# Antibody substitutions against a phage repressor protein

Target, phage repressor protein: MRNYKLEKLQNGEIFVTSEKGNSMTPLIKSGQKHKLAPVKWEYCNKKDIVYCKVKGNFYTHLVKAKNDDKGLLIGNNKGGTNGWTKQVYGRVIEVL

Starting antibody Fv, with heavy chain (HC) and light chain (LC) each numbered sequentially: VH: EVKLHQSGAELVNPGASVKISCKAPGYTSIFSIIEWVKQRPGHGLEWIGEIRPMSGNTNYNEKFKDKATFTADTSSNTAYMQLSSLTSDDSAVYYCAKVYFDYWGQGTTVTVSS VL: DIELTQSPSSMYASLGERVTITCKASQDINNMLNWFQQKPGKSPKTLIYHAIELLDGVPSRFSGSGSGQDYSLIISSLEFEDMGIYYCLQYVPPPFTFGGGTKLELK

The two are predicted to dock like this:
């Protein structure tokens, strides 16, 4: 299965996308358009929303914490935590 | 549409500090990011860094981390860059821009007297 | 930091001439490159994003090409209004860096 968001970000694209789901409300509503841009995890901080891979799964979720050895702690806006990762591909730069 | 308006020209003494403002509608979004750029004749354009006003998160070019400090006032939709310990090398035009540079401010000329 | 080396640093060209300006990156930047034009006394204006994508309102005589480390801005037929300085920028996640510029003057 192709991951078009990952392909676009790895190709250096800045693009508008959307996702269904309520895990990031009210920051991003289900189906709400938002703009992703390529980024390295080192330039992300708490409260950024990133497109990343944690334990084999892709998420557009919040940075909860940062650690030089572990990367970024990723979680949703409902109290859930996905885990630590350095596999960060993009950041949300605008909600439309 | 985003329009960026910068504060006016500054003539300052060596060793002093200066604070440049950049007013932009839409700073109330937590996802807005403002970039800062330096331009000197013969040195081209240099990225200073960026700030996300709503969170206060910043990224600095290592070259400028001891020179520039970014702040923001979300109630007035204004980002700020303070330049400290000014020398003649700091004389330049400084721009703010929206992230990835699709909109630029008009520039602020800083002249450090010698 | 990723260095961008622009060539030439300046040039003279005649109206109607095909102009090519190059930007070489110190490493593969995977088309994460923009081109800007700056006219005297004005703020920079973005012409091309993502190496080849022409922005709305930019004349079709402008185009971009390249991949990897080697990129070009092409003006197919030079117009009087194209005078100015051209910069490349790489936006591989920070620090963002600019080329040194290419000053284009009409002969």

All structures, and all verdicts on whether a change helped, hurt or preserved binding, came from computation rather than measurement.

## CDR-L1, CDR-L3 and CDR-H1

The first design made LC Met32Arg in CDR-L1, where the methionine lay against target Gly12 and Pro38. Predicted binding was weaker, so the starting antibody remained the working design. Arginine hydrogen-bonded to the target's Leu9 backbone but left Pro38, suggesting that the bond did not repay the lost packing.

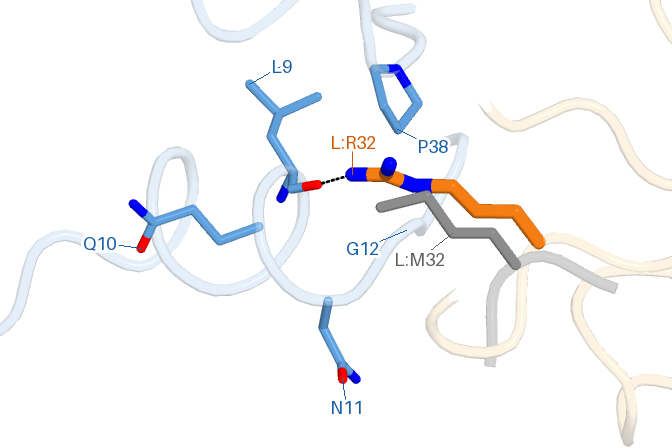
LC Met32Arg near target Leu9, Gly12 and Pro38, with the old side chain gray, the new one orange and target residues blue. Throughout, dashed lines are the polar contacts of just the one model drawn; only those that persist from model to model count as bonds in the text.

Next came HC Ile30Thr + LC Pro94Ile. The isoleucine had touched target Leu27, while the proline packed on target Tyr43 and hydrogen-bonded to it through the backbone. The pair ranked higher and became the working design. LC Ile94 kept both interactions, perhaps suiting the aromatic ring better. HC Thr30 only grazed the target, and HC Phe31 took over the Leu27 contact.

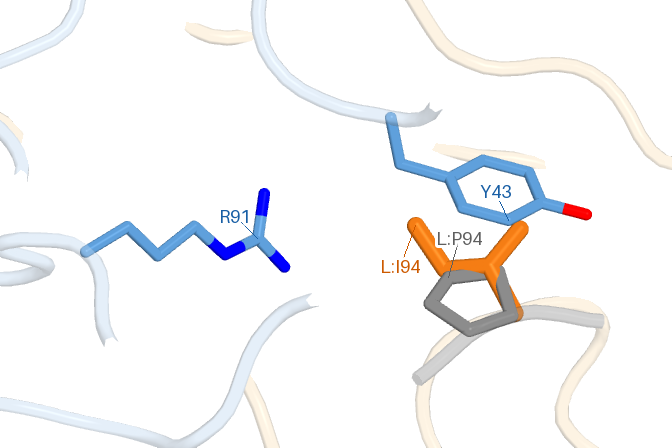
LC Pro94Ile beside target Tyr43 and Arg91.

## The heavy chain along the target's Arg91–Val95 strand

HC Ile33Leu + HC Arg52Gln altered an isoleucine resting on target Ile93 and a CDR-H2 arginine. That arginine formed a salt bridge with target Asp48 and bonded to the Val92 backbone, but sat near the target's positive Arg91. Predicted affinity rose, and both substitutions were kept. HC Leu33 added a backbone-to-backbone hydrogen bond with Ile93, while HC Gln52 made little contact. HC Ser32 and HC Tyr100 gained bonds to target Glu94 and Arg91, respectively. Relieved repulsion and a closer fit along the strand may together have outweighed the lost salt bridge.

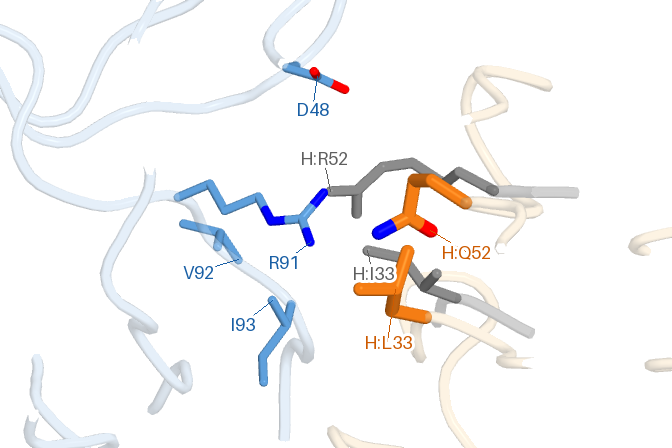
HC Ile33Leu and HC Arg52Gln with target Asp48, Arg91, Val92 and Ile93.

HC Glu50Gln neutralized the CDR-H2 residue that formed a salt bridge with target Arg91. This design was predicted to bind worse and was dropped. Glutamine, nearly identical in shape, still hydrogen-bonded to Arg91, so the charge itself probably mattered.

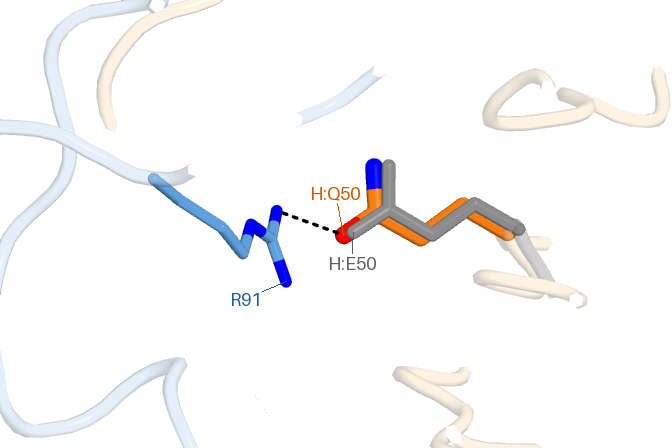
HC Glu50Gln facing target Arg91.

In HC Val99Asp + LC Val92Tyr, the first valine had packed on target Lys35 and Glu94 from CDR-H3, and the second had no lasting contact. The design ranked lower, and neither substitution was retained. The tyrosine reached target Lys40. The aspartate formed a salt bridge with Lys35 but lay near the negative Glu94, which lost its bond to HC Ser32. Repulsion may have outweighed the new pairing.

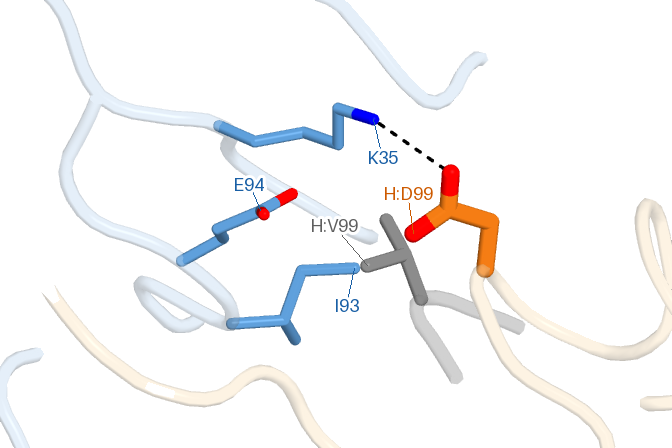
HC Val99Asp among target Lys35, Ile93 and Glu94.

HC Ser29Glu + HC Leu33Tyr replaced a serine that brushed target Val95 and the leucine bonded to target Ile93. Predicted binding weakened, leaving the working design unchanged. The glutamate found no partner. The tyrosine hydrogen-bonded to target Asp48 and Arg91, but the backbone bond to Ile93 disappeared, as did the bonds from HC Ser32 and HC Tyr100. The larger ring may have disturbed the fit against the strand.

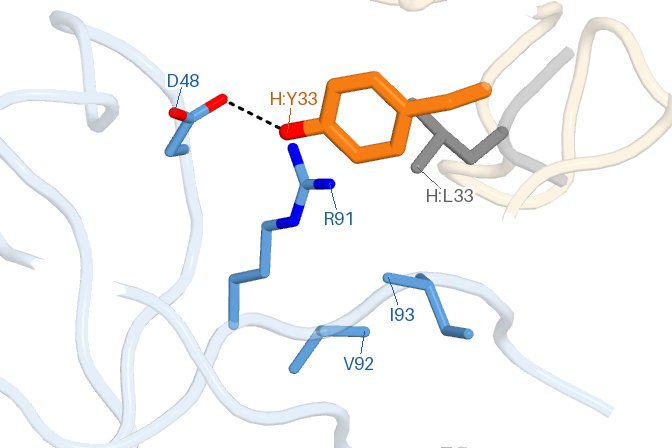
HC Leu33Tyr with target Asp48, Arg91, Val92 and Ile93.

## The heavy-chain loops and the light-chain flank

HC Asn57Ser + LC Glu53Lys + LC Val92Tyr changed an asparagine bonded to target Asp48 and the Lys46 backbone, plus two residues without stable contacts. Predicted affinity was higher, and this became the working design. The serine kept the Asp48 bond, while its neighbors HC Thr58 and HC Asn59 gained bonds to target Asn45. The tyrosine again met target Lys40. In CDR-L2, the lysine formed a salt bridge with target Glu13, making charge reversal a plausible contributor, although no substitution was tested alone.

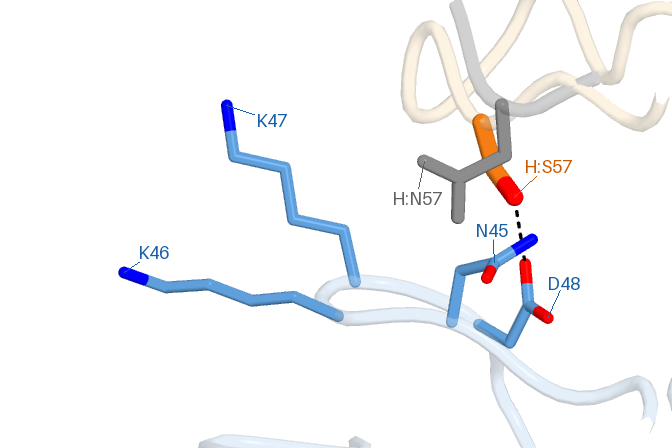
HC Asn57Ser near target Asn45, Lys46, Lys47 and Asp48.

HC Phe31Val + HC Ser55Gln + HC Tyr100Ser followed. The phenylalanine had skimmed target residues 93–95, and the serine touched target Lys47. The tyrosine packed on target Ile14, Ala37 and Ile93 and bonded to Arg91. This combination ranked lower and was set aside. The valine gained a backbone bond to Val95 and the glutamine reached target Leu27, but HC Ser100 scarcely touched Ile14. Removing the ring from this hydrophobic patch was the likeliest cost.

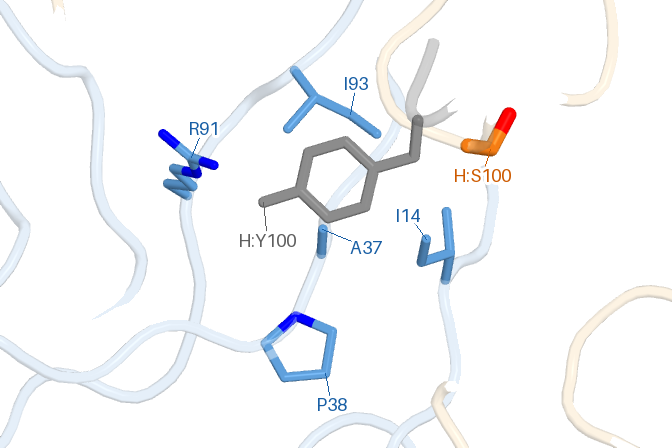
HC Tyr100Ser with target Ile14, Ala37, Pro38, Arg91 and Ile93.

LC Asn30Arg + LC His50Tyr + LC Ile94Ser altered three contacts. The asparagine had bonded to the backbone of target Gln10, the histidine to that of Asn11 and Gly12, and the isoleucine lay on target Tyr43. Predicted binding was far weaker, and all three were discarded. The serine still touched Tyr43, but the arginine made no steady contact and the tyrosine merely packed on Gly12. The LC Lys53 salt bridge vanished too. The light chain had apparently lost its hold on this stretch of target backbone.

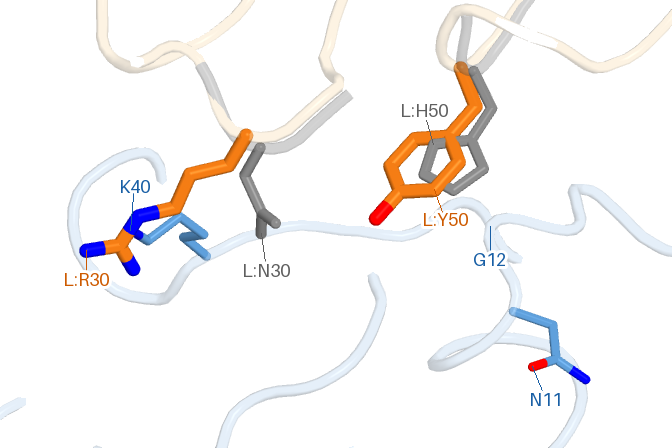
LC His50Tyr and LC Asn30Arg with target Asn11, Gly12 and Lys40, the old binder laid onto the new pose.

HC Ser32Asp + HC Asn59Leu replaced two hydrogen-bonding residues: the serine engaged target Glu94, and the asparagine engaged target Asn45 and the Tyr43 backbone. Predicted affinity fell sharply, so the working design stood. The aspartate put a negative charge beside Glu94, and the leucine side chain could form no hydrogen bonds. Either could have contributed to the drop.

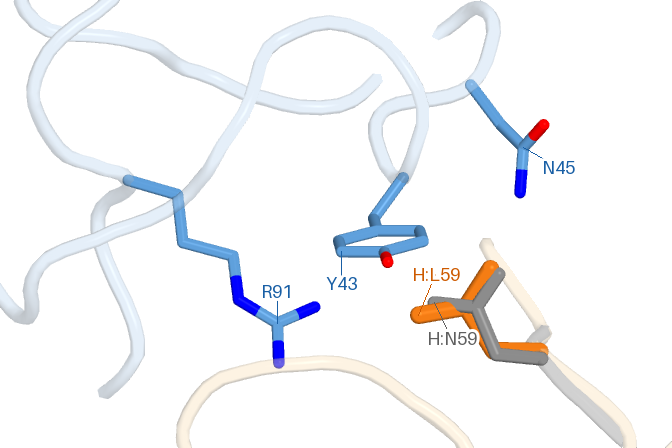
HC Asn59Leu near target Tyr43, Asn45 and Arg91.

## CDR-L3, CDR-L1 and the heavy-chain side of the strand

LC Pro93Met exchanged a CDR-L3 proline that packed on target Tyr43. The design was predicted to bind better and became the working design. Methionine only lightly touched target Lys40 and Tyr43, while HC Gln52 gained a bond to the target's Val92 backbone and two other contacts were lost. These changes did not clearly explain the gain.

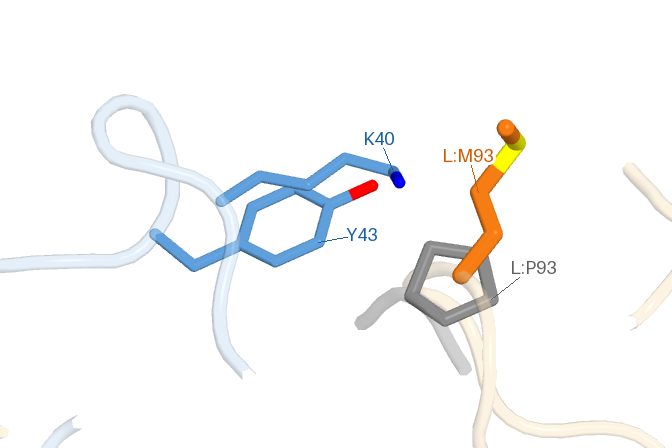
LC Pro93Met beside target Lys40 and Tyr43.

HC Phe31Ile + LC Met32Gln + LC Met93Asp changed a phenylalanine now without steady contact, the methionine on target Gly12 and Pro38, and the one grazing target Lys40 and Tyr43. Predicted binding stayed about the same, and the design was not adopted. The isoleucine made a backbone bond to target Val95, the glutamine preserved the old packing, and the aspartate formed a salt bridge with Lys40. Loss of the LC Ile94 backbone bond to Tyr43 may have offset the additions.

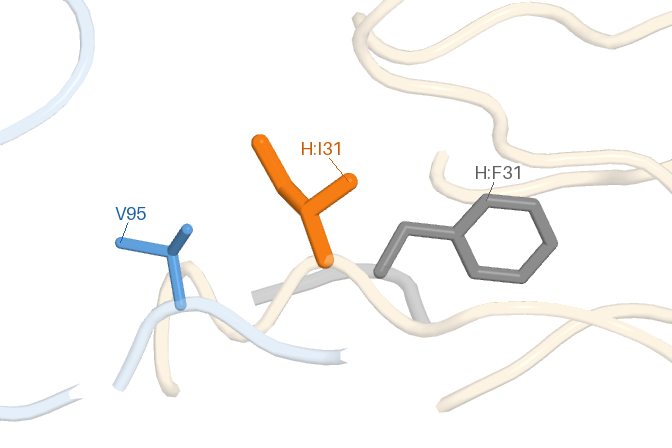
HC Phe31Ile next to target Val95.

LC Asn30Ser shortened the residue bonded to the target's Gln10 backbone. It ranked lower and was not kept. Serine only brushed target Asn11 and Gly12. Like arginine earlier, it failed to make the Gln10 bond, suggesting that asparagine had the length and geometry this site needed.

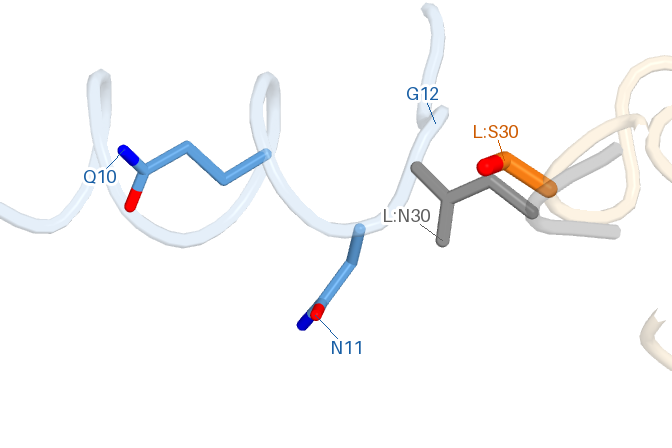
LC Asn30Ser near target Gln10, Asn11 and Gly12.

HC Phe31Ile + HC Val99Asp combined the non-contacting phenylalanine position with the valine packed on target Lys35. Predicted affinity was lower, and the pair was dropped. The isoleucine made no stable contact. The aspartate again paired with Lys35 while sitting near target Glu94, and HC Lys98 now lay close to Lys35. Both designs carrying this aspartate had thus ranked lower, consistent with repulsion outweighing its salt bridge.

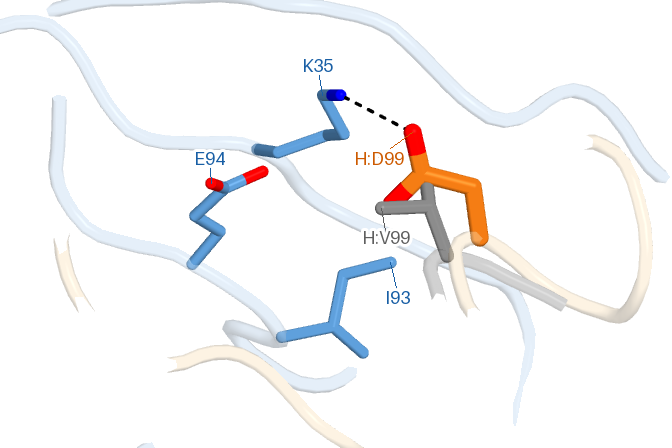
HC Val99Asp with target Lys35, Ile93 and Glu94.

HC Phe31Ile + LC Met32Gln replaced the same phenylalanine and the methionine against target Gly12 and Pro38. Predicted binding was essentially unchanged, as was the working design. The isoleucine skimmed the target's strand. Unlike arginine, glutamine kept the Pro38 contact, which may explain why it was tolerated.

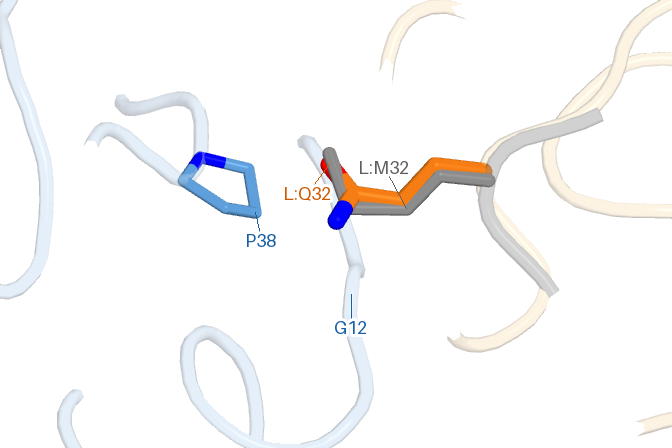
LC Met32Gln against target Gly12 and Pro38.

## What the target wants from a binder

The best design carried HC Ile30Thr + Ile33Leu + Arg52Gln + Asn57Ser and LC Glu53Lys + Val92Tyr + Pro93Met + Pro94Ile. It ranked far higher than the start, with a confidently predicted interface.

Final sequence: VH: EVKLHQSGAELVNPGASVKISCKAPGYTSTFSLIEWVKQRPGHGLEWIGEIQPMSGSTNYNEKFKDKATFTADTSSNTAYMQLSSLTSDDSAVYYCAKVYFDYWGQGTTVTVSS VL: DIELTQSPSSMYASLGERVTITCKASQDINNMLNWFQQKPGKSPKTLIYHAIKLLDGVPSRFSGSGSGQDYSLIISSLEFEDMGIYYCLQYYMIPFTFGGGTKLELK

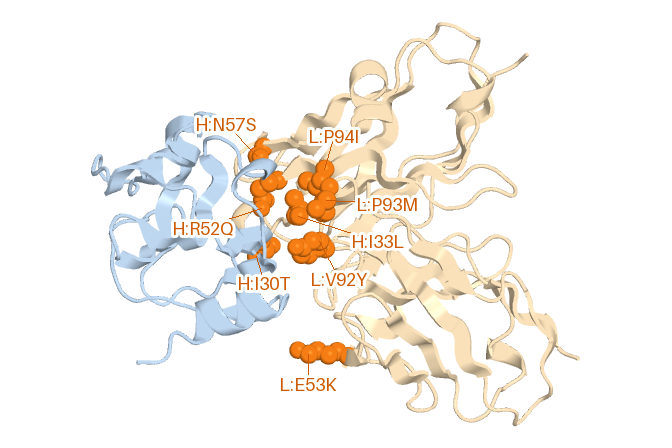
The final complex, with the target pale blue, the binder pale orange and side chains that differ from the start as orange spheres.

Along the target's Arg91–Val95 strand, the predictions favored an acid at HC 50 for Arg91, a neutral residue at HC 52, and leucine at HC 33 against Ile93. Target Glu94 paired with HC Lys98 and appeared to prefer uncharged neighbors at HC 32 and HC 99. The favored designs also kept tyrosine at HC 100, over target Ile14 and Ala37, and compact polar residues at HC 57 and HC 59, facing the target's Tyr43–Asp48 segment.

On the light chain, the predictions favored Asn30 and His50 for bonding to the target's Gln10–Gly12 backbone, and Lys53 opposite target Glu13. Methionine or glutamine at LC 32 covered target Pro38, while a hydrophobic LC 94 lay on target Tyr43. Many of these preferences were inferred from combined substitutions and were therefore less certain than those at HC 50 and LC 30.

The predictions argued against acids near target Glu94, tyrosine at HC 33, arginine at LC 32, shrinking HC Tyr100, and giving up hydrogen bonds to the target's backbone. A new salt bridge was not enough by itself to raise predicted affinity when it came with a nearby like charge or the loss of another bond.